# Side-chain changes in a minibinder designed against the thioesterase PaaI

The target is PaaI, an acyl-coenzyme A thioesterase from Pseudomonadota. Its site is a stretch of β-sheet with an adjoining, positively charged loop.

Target sequence: MDDSATDLPSLELLKAQFVARDGYMQSLGAELAKMGRGHAIVRMPVRQDSLNFNGTCHGGAIFSVADCAFGVASNSYGTLAAGIDVHITYNAAARLGDVLTATATEVSRSRKIAVYEVTVSGDTAGHIASFTGTVYIIGHKNFT

Starting binder, 74 residues: MSPLQRALNIMDDLIDELDPDNDVIAKGFNRSKDKDGNSYFTLRLLARKDGKLYRISITIFPDGSKIIKVEQLN

A model of the two together, with the target as the first chain:
């Protein structure tokens, strides 16, 4: 794979490392479906254990799938980036059996700071949530 | 260049100047709108230097102007 940016680790290697090391994403049943520099798509099924006491998808689960996409997108350059601020708006409920798709897109990136927008959508419900996240770029590589 | 990208670039340079030793221990970020609907951006830092604790806020306005506030906490 040709990532074309000088000295950036391959996207294929990063994707494999993120998938292998992210125990939380694994515990959610979430899948890293696509990854690019500053971009990620994570999909998560709404399971029985994703539901709140009202029988809809827990807001924490919706946040979690968005956060997974945010983390992958922000760290997709191979440089450690830590989330420092997040805002989420919940626009619609999701239901048991839905598959949620979180799509993270980089809005802006400097040497020390980057901002991402994540949209969560369901295959039946459409738009579920809007998420904005900011990372501080620490400068160390994620992996060697 | 978008207003956000310009703000982040300005913030980078200010952080280099204000925290050359990378001693910042907490960070926050928010976007606000002025009365005309234009976005402005605030980065908040908590830094420890020479045994003292400082709260630093950096606000970048749509025209590229900035306000830096520094408050010693102890």
């Amino acid at each position: 794979m040709d990532d074309s940016a000088t000295d950036l680790p391959s996207l294929e290697l990063l994707k494999a490392q993120f998938v292998a090391r992210d125990g939380y994403m694994q515990s959610l049943g979430a899948e890293l479906a696509k990854m690019g520099r500053g971009h990620a798509i994570v999909r998560m099924p709404v399971r029985q254990d994703s539901l709140n006491f009202n029988g809809t998808c827990h807001g924490g689960a919706i946040f979690s799938v968005a956060d997974c996409a945010f983390g992958v997108a922000s760290n997709s350059y191979g440089t450690l980036a830590a989330g420092i601020d997040v805002h989420i708006t919940y626009n619609a409920a999701a239901r048991l059996g839905d598959v949620l798709t979180a799509t993270a897109t980089e809005v802006s990136r400097s040497r020390k700071i980057a901002v991402y927008e994540v949209t969560v959508s369901g295959d039946t419900a459409g738009h579920i949530a809007s998420f904005t996240g900011t990372v501080y770029i620490i400068g160390h590589k994620n992996f060697t | 260049m978008s207003p956000l990208q310009r703000a982040l670039n300005i913030m980078d340079d200010l952080i280099d100047e204000l925290d050359p030793d990378n001693d910042v221990i907490a960070k926050g970020f928010n976007r606000s709108k002025d009365k005309d609907g234009n976005s402005y951006f605030t980065l908040r830092l908590l830094a420890r230097k020479d045994g003292k604790l400082y709260r630093i806020s950096i606000t970048i306005f749509p025209d590229g102007s900035k306000i830096i506030k520094v408050e010693q906490l102890n």

The target's strands present Ile84, Asp85, Val107, Ser108, Arg109, Ile113, Val115, Thr134 and Tyr136, and its loop presents Ser110, Arg111 and Lys112. The binder meets them mainly with its first helix and first strand. All structures and binding outcomes here are computed estimates, and none has been measured.

Every change is in the binder. Each design is compared with the reference, the best design so far, which is initially the starting sequence.

1. Computed against the reference, p.Asn9Ala, p.Asp16Lys and p.Phe29Val are strongly negative for binding. No reliable complex emerges. In the reference, binder Asp16 forms salt bridges with target Arg111 and Lys112, which a lysine would be expected to repel. Binder Phe29 covers target Val115 and Thr134, and valine has less reach. Binder Asn9 only grazes target Ser110.

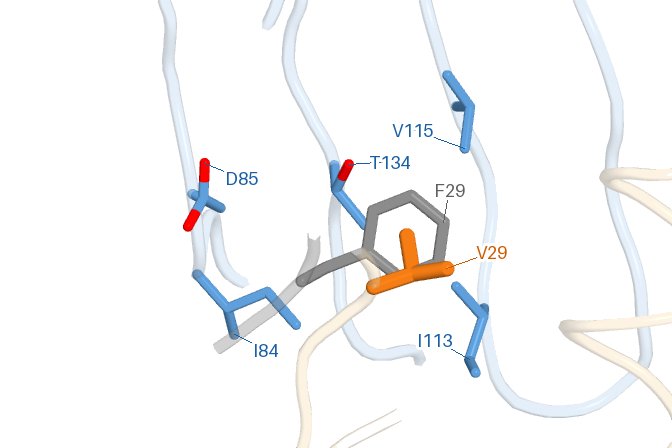
Change p.Phe29Val, overlaid on the reference pose near target Asp85, Val115 and Thr134, with the old side chain gray, the new one orange and target residues blue. Each close-up shows one of several predicted models, with close polar atoms joined by dashes; the text follows the consensus of the predictions, so the two can differ.

2. The changes are p.Gln5Ser, p.Leu8Val and p.Asp16Glu, and the predicted verdict is strongly destabilizing. The binder's position becomes uncertain. Its Gln5 normally hydrogen-bonds to target Ser108 and the Arg109 backbone, while its Leu8 rests against target Ser108 and Ile113. Both replacements are shorter and may fail to span the gap. Glu16 keeps its charge but carries it farther from the helix.

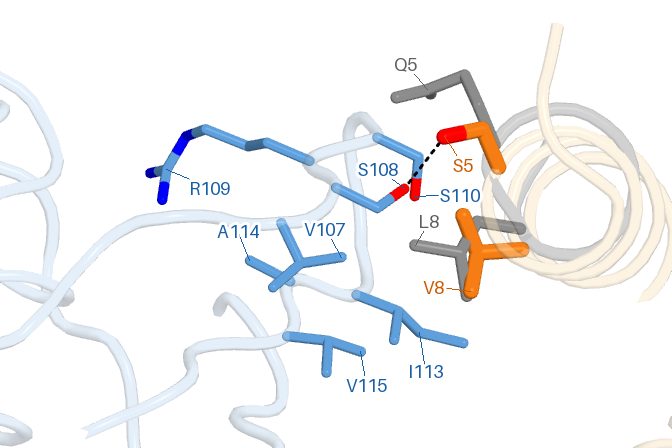
Changes p.Leu8Val and p.Gln5Ser near target Ser108, Arg109 and Ile113.

3. Together, p.Lys27Met, p.Phe29Tyr and p.Leu43Phe push predicted binding sharply downward. The model cannot place the binder with confidence. Tyrosine adds a hydroxyl to the ring beside target Val115 and Thr134, and phenylalanine adds bulk where binder Leu43, in the second strand, meets target Ile113. Either could crowd the interface. Binder Lys27 has only a marginal contact to lose, with target Ile84.

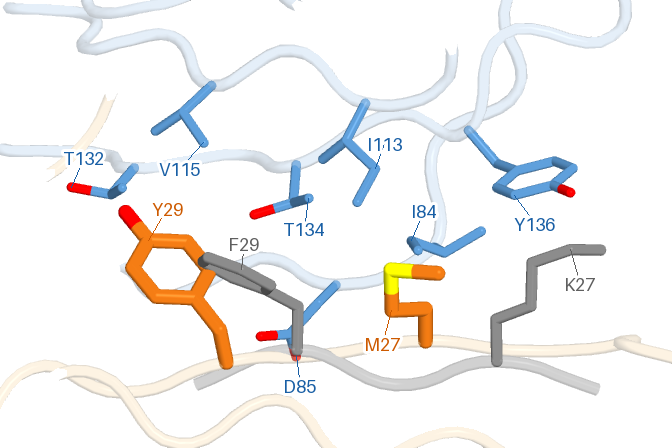
Changes p.Phe29Tyr and p.Lys27Met near target Ile84, Val115 and Thr134.

4. Relative to the reference, p.Ile15Leu, p.Asp16Glu and p.Leu43Pro compute as heavily unfavorable for binding. No dependable binding mode remains. Leucine reshapes the surface that binder Ile15 presents to target Lys112 and Tyr136, and Glu16 again lengthens the neighboring acid. Proline lacks a backbone NH and suits β-strands poorly, so it may disturb the binder's own fold.

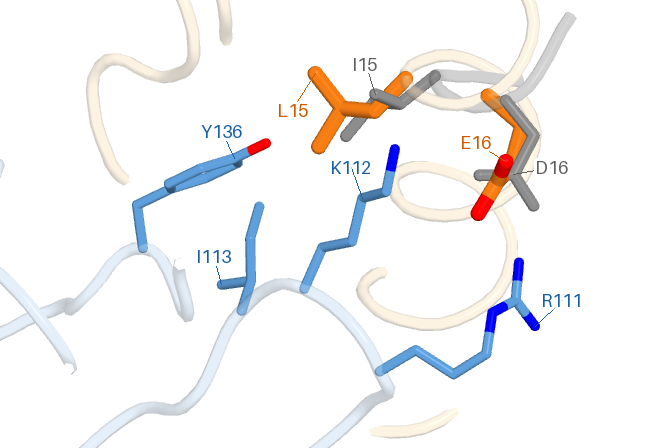
Changes p.Ile15Leu and p.Asp16Glu near target Arg111, Lys112 and Tyr136.

5. For p.Leu8Glu, p.Phe29Tyr and p.Leu43Ile, the computed verdict is severe destabilization of binding. The complex is left unresolved. Binder Leu8 and Leu43 both contact target Ile113 in the reference. Glutamate would bring a charge against that hydrophobic side chain, which is generally costly, and isoleucine shifts the branch point at position 43. Tyr29 recurs, but its own effect remains unseparated.

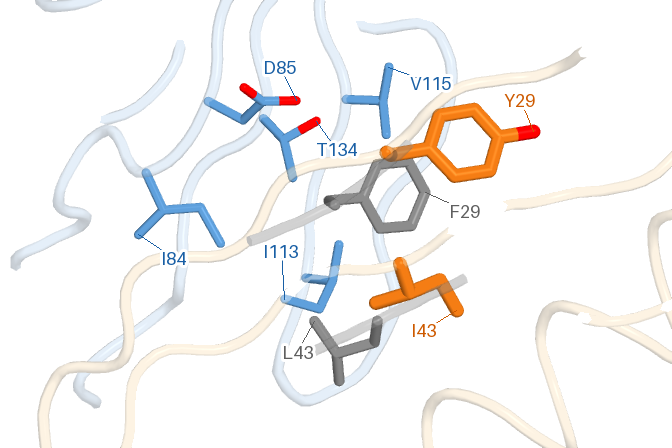
Changes p.Phe29Tyr and p.Leu43Ile near target Ile113, Val115 and Thr134.

6. The combination p.Leu4Glu, p.Asn9Phe and p.Arg31Ile drives modelled binding far down. No trustworthy arrangement is found. Binder Leu4 lies against target Val107, Ser108 and Val115, a largely nonpolar patch that offers little to a carboxylate. Phe9 adds a large ring near target Ser110, and the arginine replaced at position 31 has no consistent partner on the target.

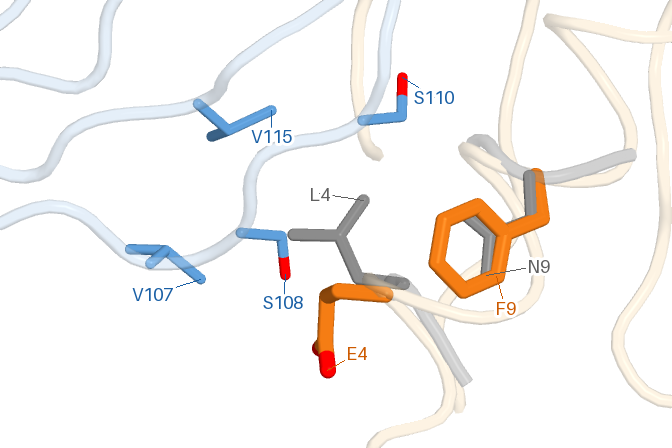
Changes p.Leu4Glu and p.Asn9Phe near target Val107, Ser110 and Val115.

7. Computed against the reference, p.Leu4Ser, p.Asp12Gln and p.Ile15Asp are markedly negative for binding. The prediction settles on no clear placement. Binder Asp12 normally hydrogen-bonds to target Ser110 and the backbone of Arg111 and Lys112, and forms a salt bridge with Arg111. Neutral glutamine cannot supply that charge. Ser4 and Asp15 also remove hydrophobic surface from the helix on either side of it.

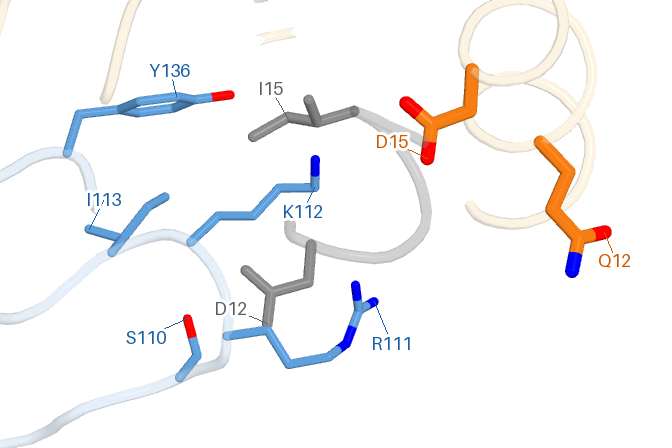
Changes p.Asp12Gln and p.Ile15Asp, overlaid on the reference pose near target Ser110, Arg111, Lys112 and Tyr136.

8. The changes are p.Lys27Leu, p.Arg31Phe and p.Asp50Ser, and the predicted verdict is strongly stabilizing. Where binder Arg31 had no stable contact, Phe31 lies against target Val115 and Thr132, extending the nonpolar cover over the sheet. This is the likeliest source of the gain, although it is not tested alone. Binder Leu27 and Ser50 make no lasting target contact, and binder Ile15 loses its contact with target Tyr136. All three changes carry forward as the new reference.

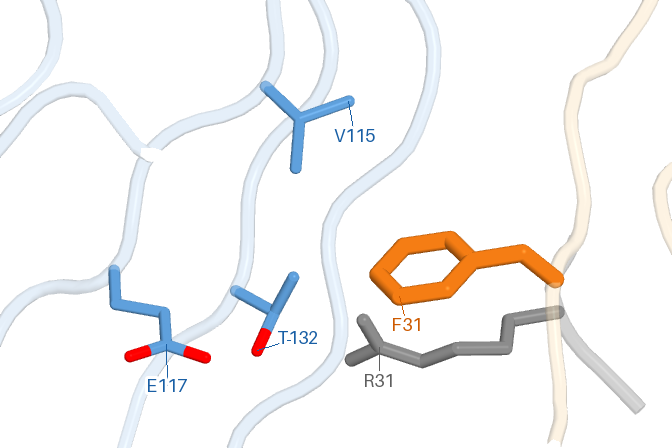
Change p.Arg31Phe near target Val115, Glu117 and Thr132.

9. In combination, p.Leu8Ala, p.Met11Lys and p.Phe31Ile send predicted binding steeply downward. The binder has no well-defined position. Its Leu8 and Met11 both shield target Ile113 in the reference, so alanine may leave a cavity there while lysine introduces a charge. Ile31 removes the ring just gained over target Val115 and Thr132.

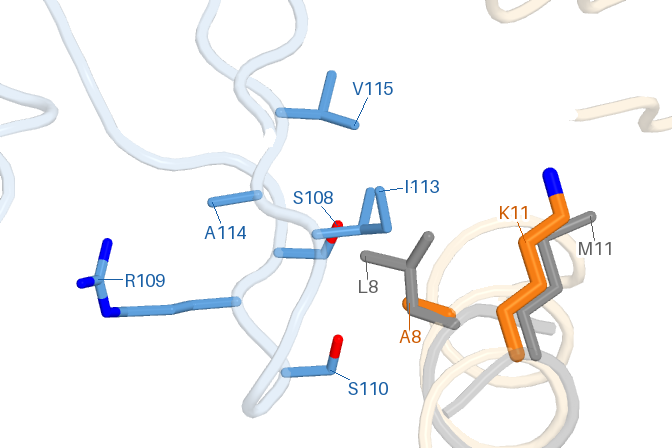
Changes p.Leu8Ala and p.Met11Lys near target Ser108 and Ile113.

10. Set beside the reference, p.Asp16Asn, p.Gly28Val and p.Phe29Ile compute as strongly adverse for binding. No credible complex is obtained. Asn16 gives up the charge facing target Arg111 and Lys112. Binder Gly28 sits close to target Asp85, to which binder Phe29 makes a backbone hydrogen bond. That bond needs no particular side chain, but consecutive β-branched residues could alter how the strands meet.

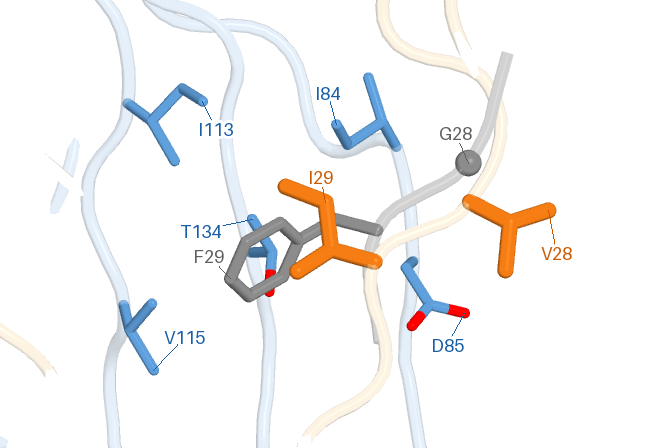
Changes p.Phe29Ile and p.Gly28Val near target Ile84, Asp85 and Thr134.

11. With p.Ile15Glu, p.Ala26Met and p.Phe29Asn, the modelled verdict is a large destabilization. The docking becomes indeterminate. Binder Ala26 fits against target Ile84 and Tyr136, where methionine may be too large. Asn29 puts a small polar group in place of the ring on target Thr134. Glu15 could in principle pair with target Lys112, but it sacrifices isoleucine's nonpolar contact with that residue.

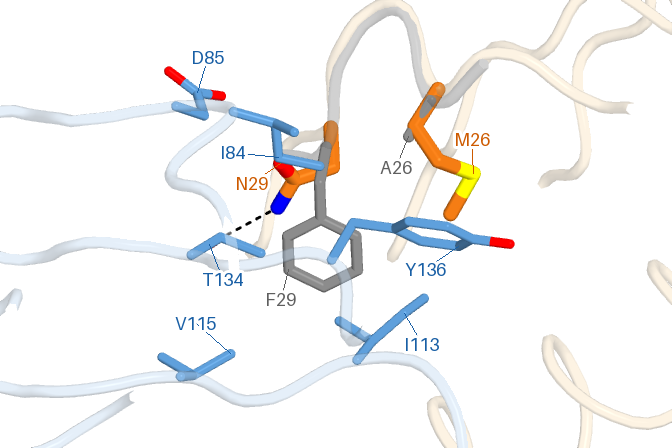
Changes p.Phe29Asn and p.Ala26Met near target Ile84, Thr134 and Tyr136.

12. The set p.Asp12Gly, p.Asp16Glu and p.Phe31Leu moves expected binding far lower. No binding geometry is well supported. Glycine removes the binder carboxylate that engages the target's Ser110–Lys112 loop and tends to loosen a helix. Glu16 lengthens another acid facing that loop, and Leu31 offers target Val115 and Thr132 a smaller surface than the ring does.

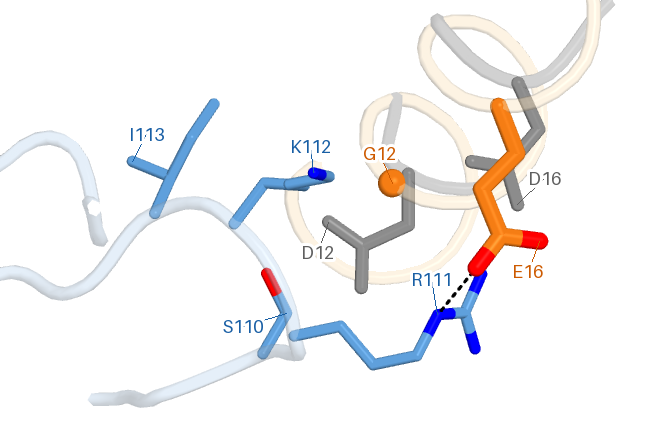
Changes p.Asp12Gly and p.Asp16Glu near target Ser110, Arg111 and Lys112.

13. Computed against the reference, p.Gln5Leu, p.Leu8Val and p.Asp12Phe are deeply negative for binding. The partners adopt no convincing arrangement. Neither new side chain at binder positions 5 and 12 can hydrogen-bond, so the links to the backbone of target Arg109, Arg111 and Lys112 cannot be retained. Val8 again shortens the side chain facing target Ile113.

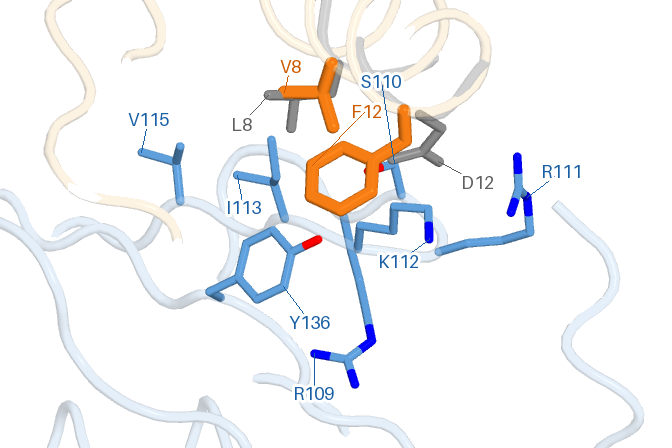
Changes p.Asp12Phe and p.Leu8Val, overlaid on the reference pose near target Ser110, Arg111, Lys112 and Ile113.

14. The changes are p.Met11Val, p.Phe29Gln and p.Phe31Lys, and the predicted verdict is heavily destabilizing. The binder cannot be reliably located. Both of its rings over target Val115, Thr132 and Thr134 give way to flexible polar side chains, which probably cover the sheet poorly. Val11 may also fall short of target Ile113, which methionine reaches.

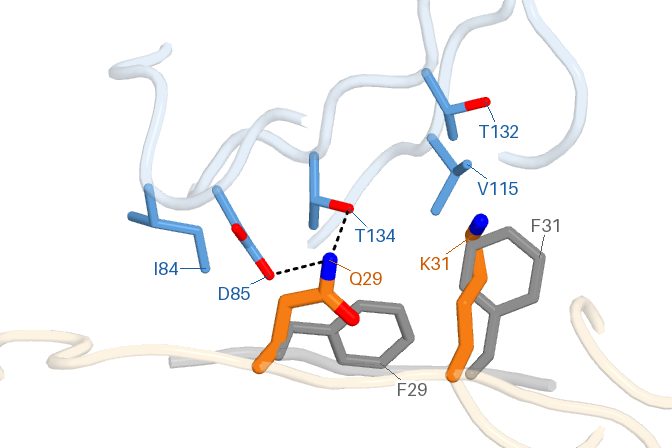
Changes p.Phe29Gln and p.Phe31Lys near target Val115, Thr132 and Thr134.

15. Taken together, p.Asp12Glu, p.Asn22Gln and p.Leu43Met pull predicted binding sharply down. Here the complex remains defined. Binder Glu12 keeps the bonds to target Ser110 and Arg111, including the salt bridge, but loses the hydrogen bond to the Lys112 backbone. Binder Gln22 bonds to target Lys112 as Asn22 does, and Met43 contacts target Ile113 more fully than the reference's leucine. The longer acid may fit the loop less well, but these small differences do not clearly explain so large a drop.

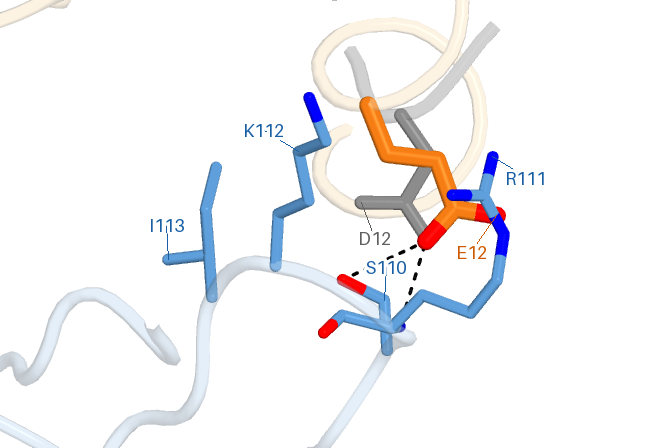
Change p.Asp12Glu near target Ser110, Arg111 and Lys112.

16. Compared with the reference, p.Asp12Asn, p.Ala26Ile and p.Phe29Leu compute as very unfavorable for binding. The modelled placement is unreliable. Asparagine preserves the size of binder Asp12 but cannot form its salt bridge with target Arg111. Ile26 adds bulk against target Ile84 and Tyr136, while Leu29 stays hydrophobic but lacks a flat face for target Thr134.

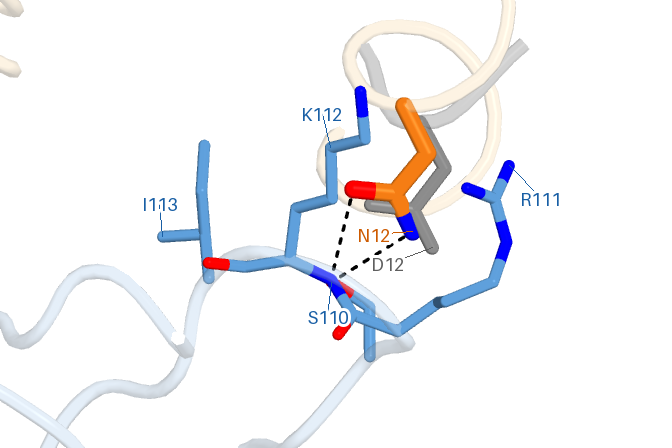
Change p.Asp12Asn near target Ser110, Arg111 and Lys112.

17. For p.Gln5Trp, p.Phe31Tyr and p.Leu43Trp, the computed verdict is a major loss of binding stability. No clear complex results. Every replacement is larger, so crowding is plausible. Trp5 displaces the binder amide that bonds to the target's Arg109 backbone, Tyr31 adds a hydroxyl near target Val115 and Thr132, and Trp43 needs room beside target Ile113, which leucine only brushes.

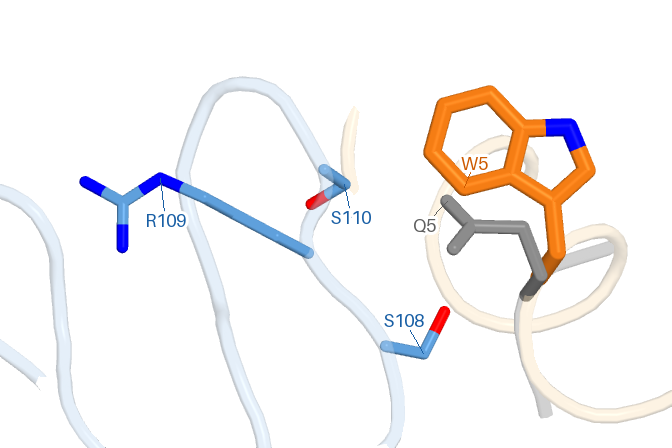
Change p.Gln5Trp near target Ser108, Arg109 and Ser110.

18. Jointly, p.Ser2Glu, p.Asp12Ala and p.Asp16Gln push expected binding far downward. The binder stays in place, but neither Ala12 nor Gln16 forms a salt bridge. Ala12 still touches target Arg111 and Lys112 and keeps a backbone hydrogen bond to Arg111, while Gln16 only skims both. Glu2 loses serine's faint contact with target Ser108. Elsewhere, binder Leu8 gains a backbone hydrogen bond to target Ser110, and binder Phe31 leaves target Thr132. The missing acids are the most plausible cause of the decline.

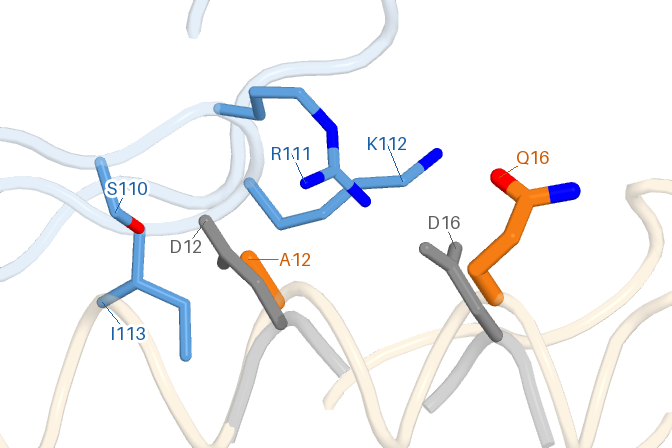
Changes p.Asp12Ala and p.Asp16Gln near target Ser110, Arg111 and Lys112.

19. Computed against the reference, p.Asp19Glu, p.Asn30Arg and p.Ser39His are positive for binding. None of the replaced residues has a persistent target contact, nor do Glu19 and His39. Binder Arg30 comes lightly into contact with target Asp85, where opposite charges may help, and the unchanged binder Asn22 gains a hydrogen bond to target Tyr136. The gain cannot be assigned to one change, and all three are kept.

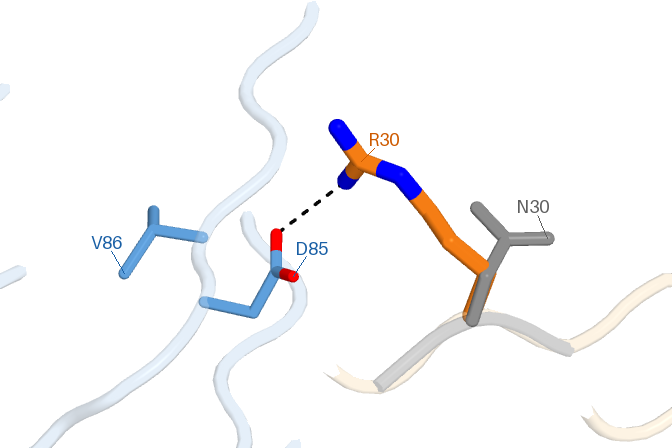
Change p.Asn30Arg near target Asp85 and Val86.

Design 19 is the best overall. It has a confidently modelled interface and is predicted to bind far better than the start. It combines p.Lys27Leu, p.Arg31Phe and p.Asp50Ser with p.Asp19Glu, p.Asn30Arg and p.Ser39His.

Final binder: MSPLQRALNIMDDLIDELEPDNDVIALGFRFSKDKDGNHYFTLRLLARKSGKLYRISITIFPDGSKIIKVEQLN

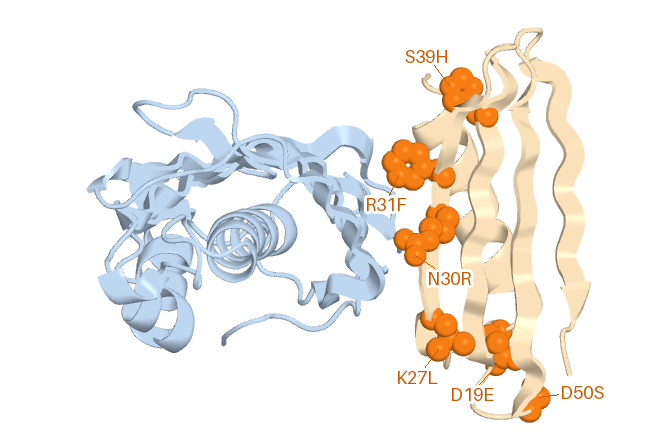
The whole final complex, with the target pale blue, the binder pale orange and side chains that differ from the start shown as orange spheres.

Because every design changes several residues at once, the preferences at single positions are inferences. At the target's basic loop, the predictions favor acids on the binder helix: Asp12 for Ser110 and the loop backbone, with Asp12, Asp13 and Asp16 pairing with Arg111, and Asp16 also with Lys112. Binder Gln5 and Asn22 supply flanking hydrogen bonds.

Over the target's sheet, the predictions favor closely fitted nonpolar side chains. Binder Leu4 covers target Val107 and Val115, Leu8 and Met11 cover Ile113, and Ile15, Val24 and a small Ala26 surround Tyr136. Binder Phe29 and Phe31 span target Val115, Thr132 and Thr134, with the Phe29 backbone bonded to Asp85.

The predictions argue against neutralizing or lengthening binder Asp12 and Asp16, shrinking or charging the helix's hydrophobic face, enlarging Ala26, or replacing either phenylalanine, even with tyrosine. Both predicted gains come from keeping the established contacts and changing positions that previously had little or no contact with the target.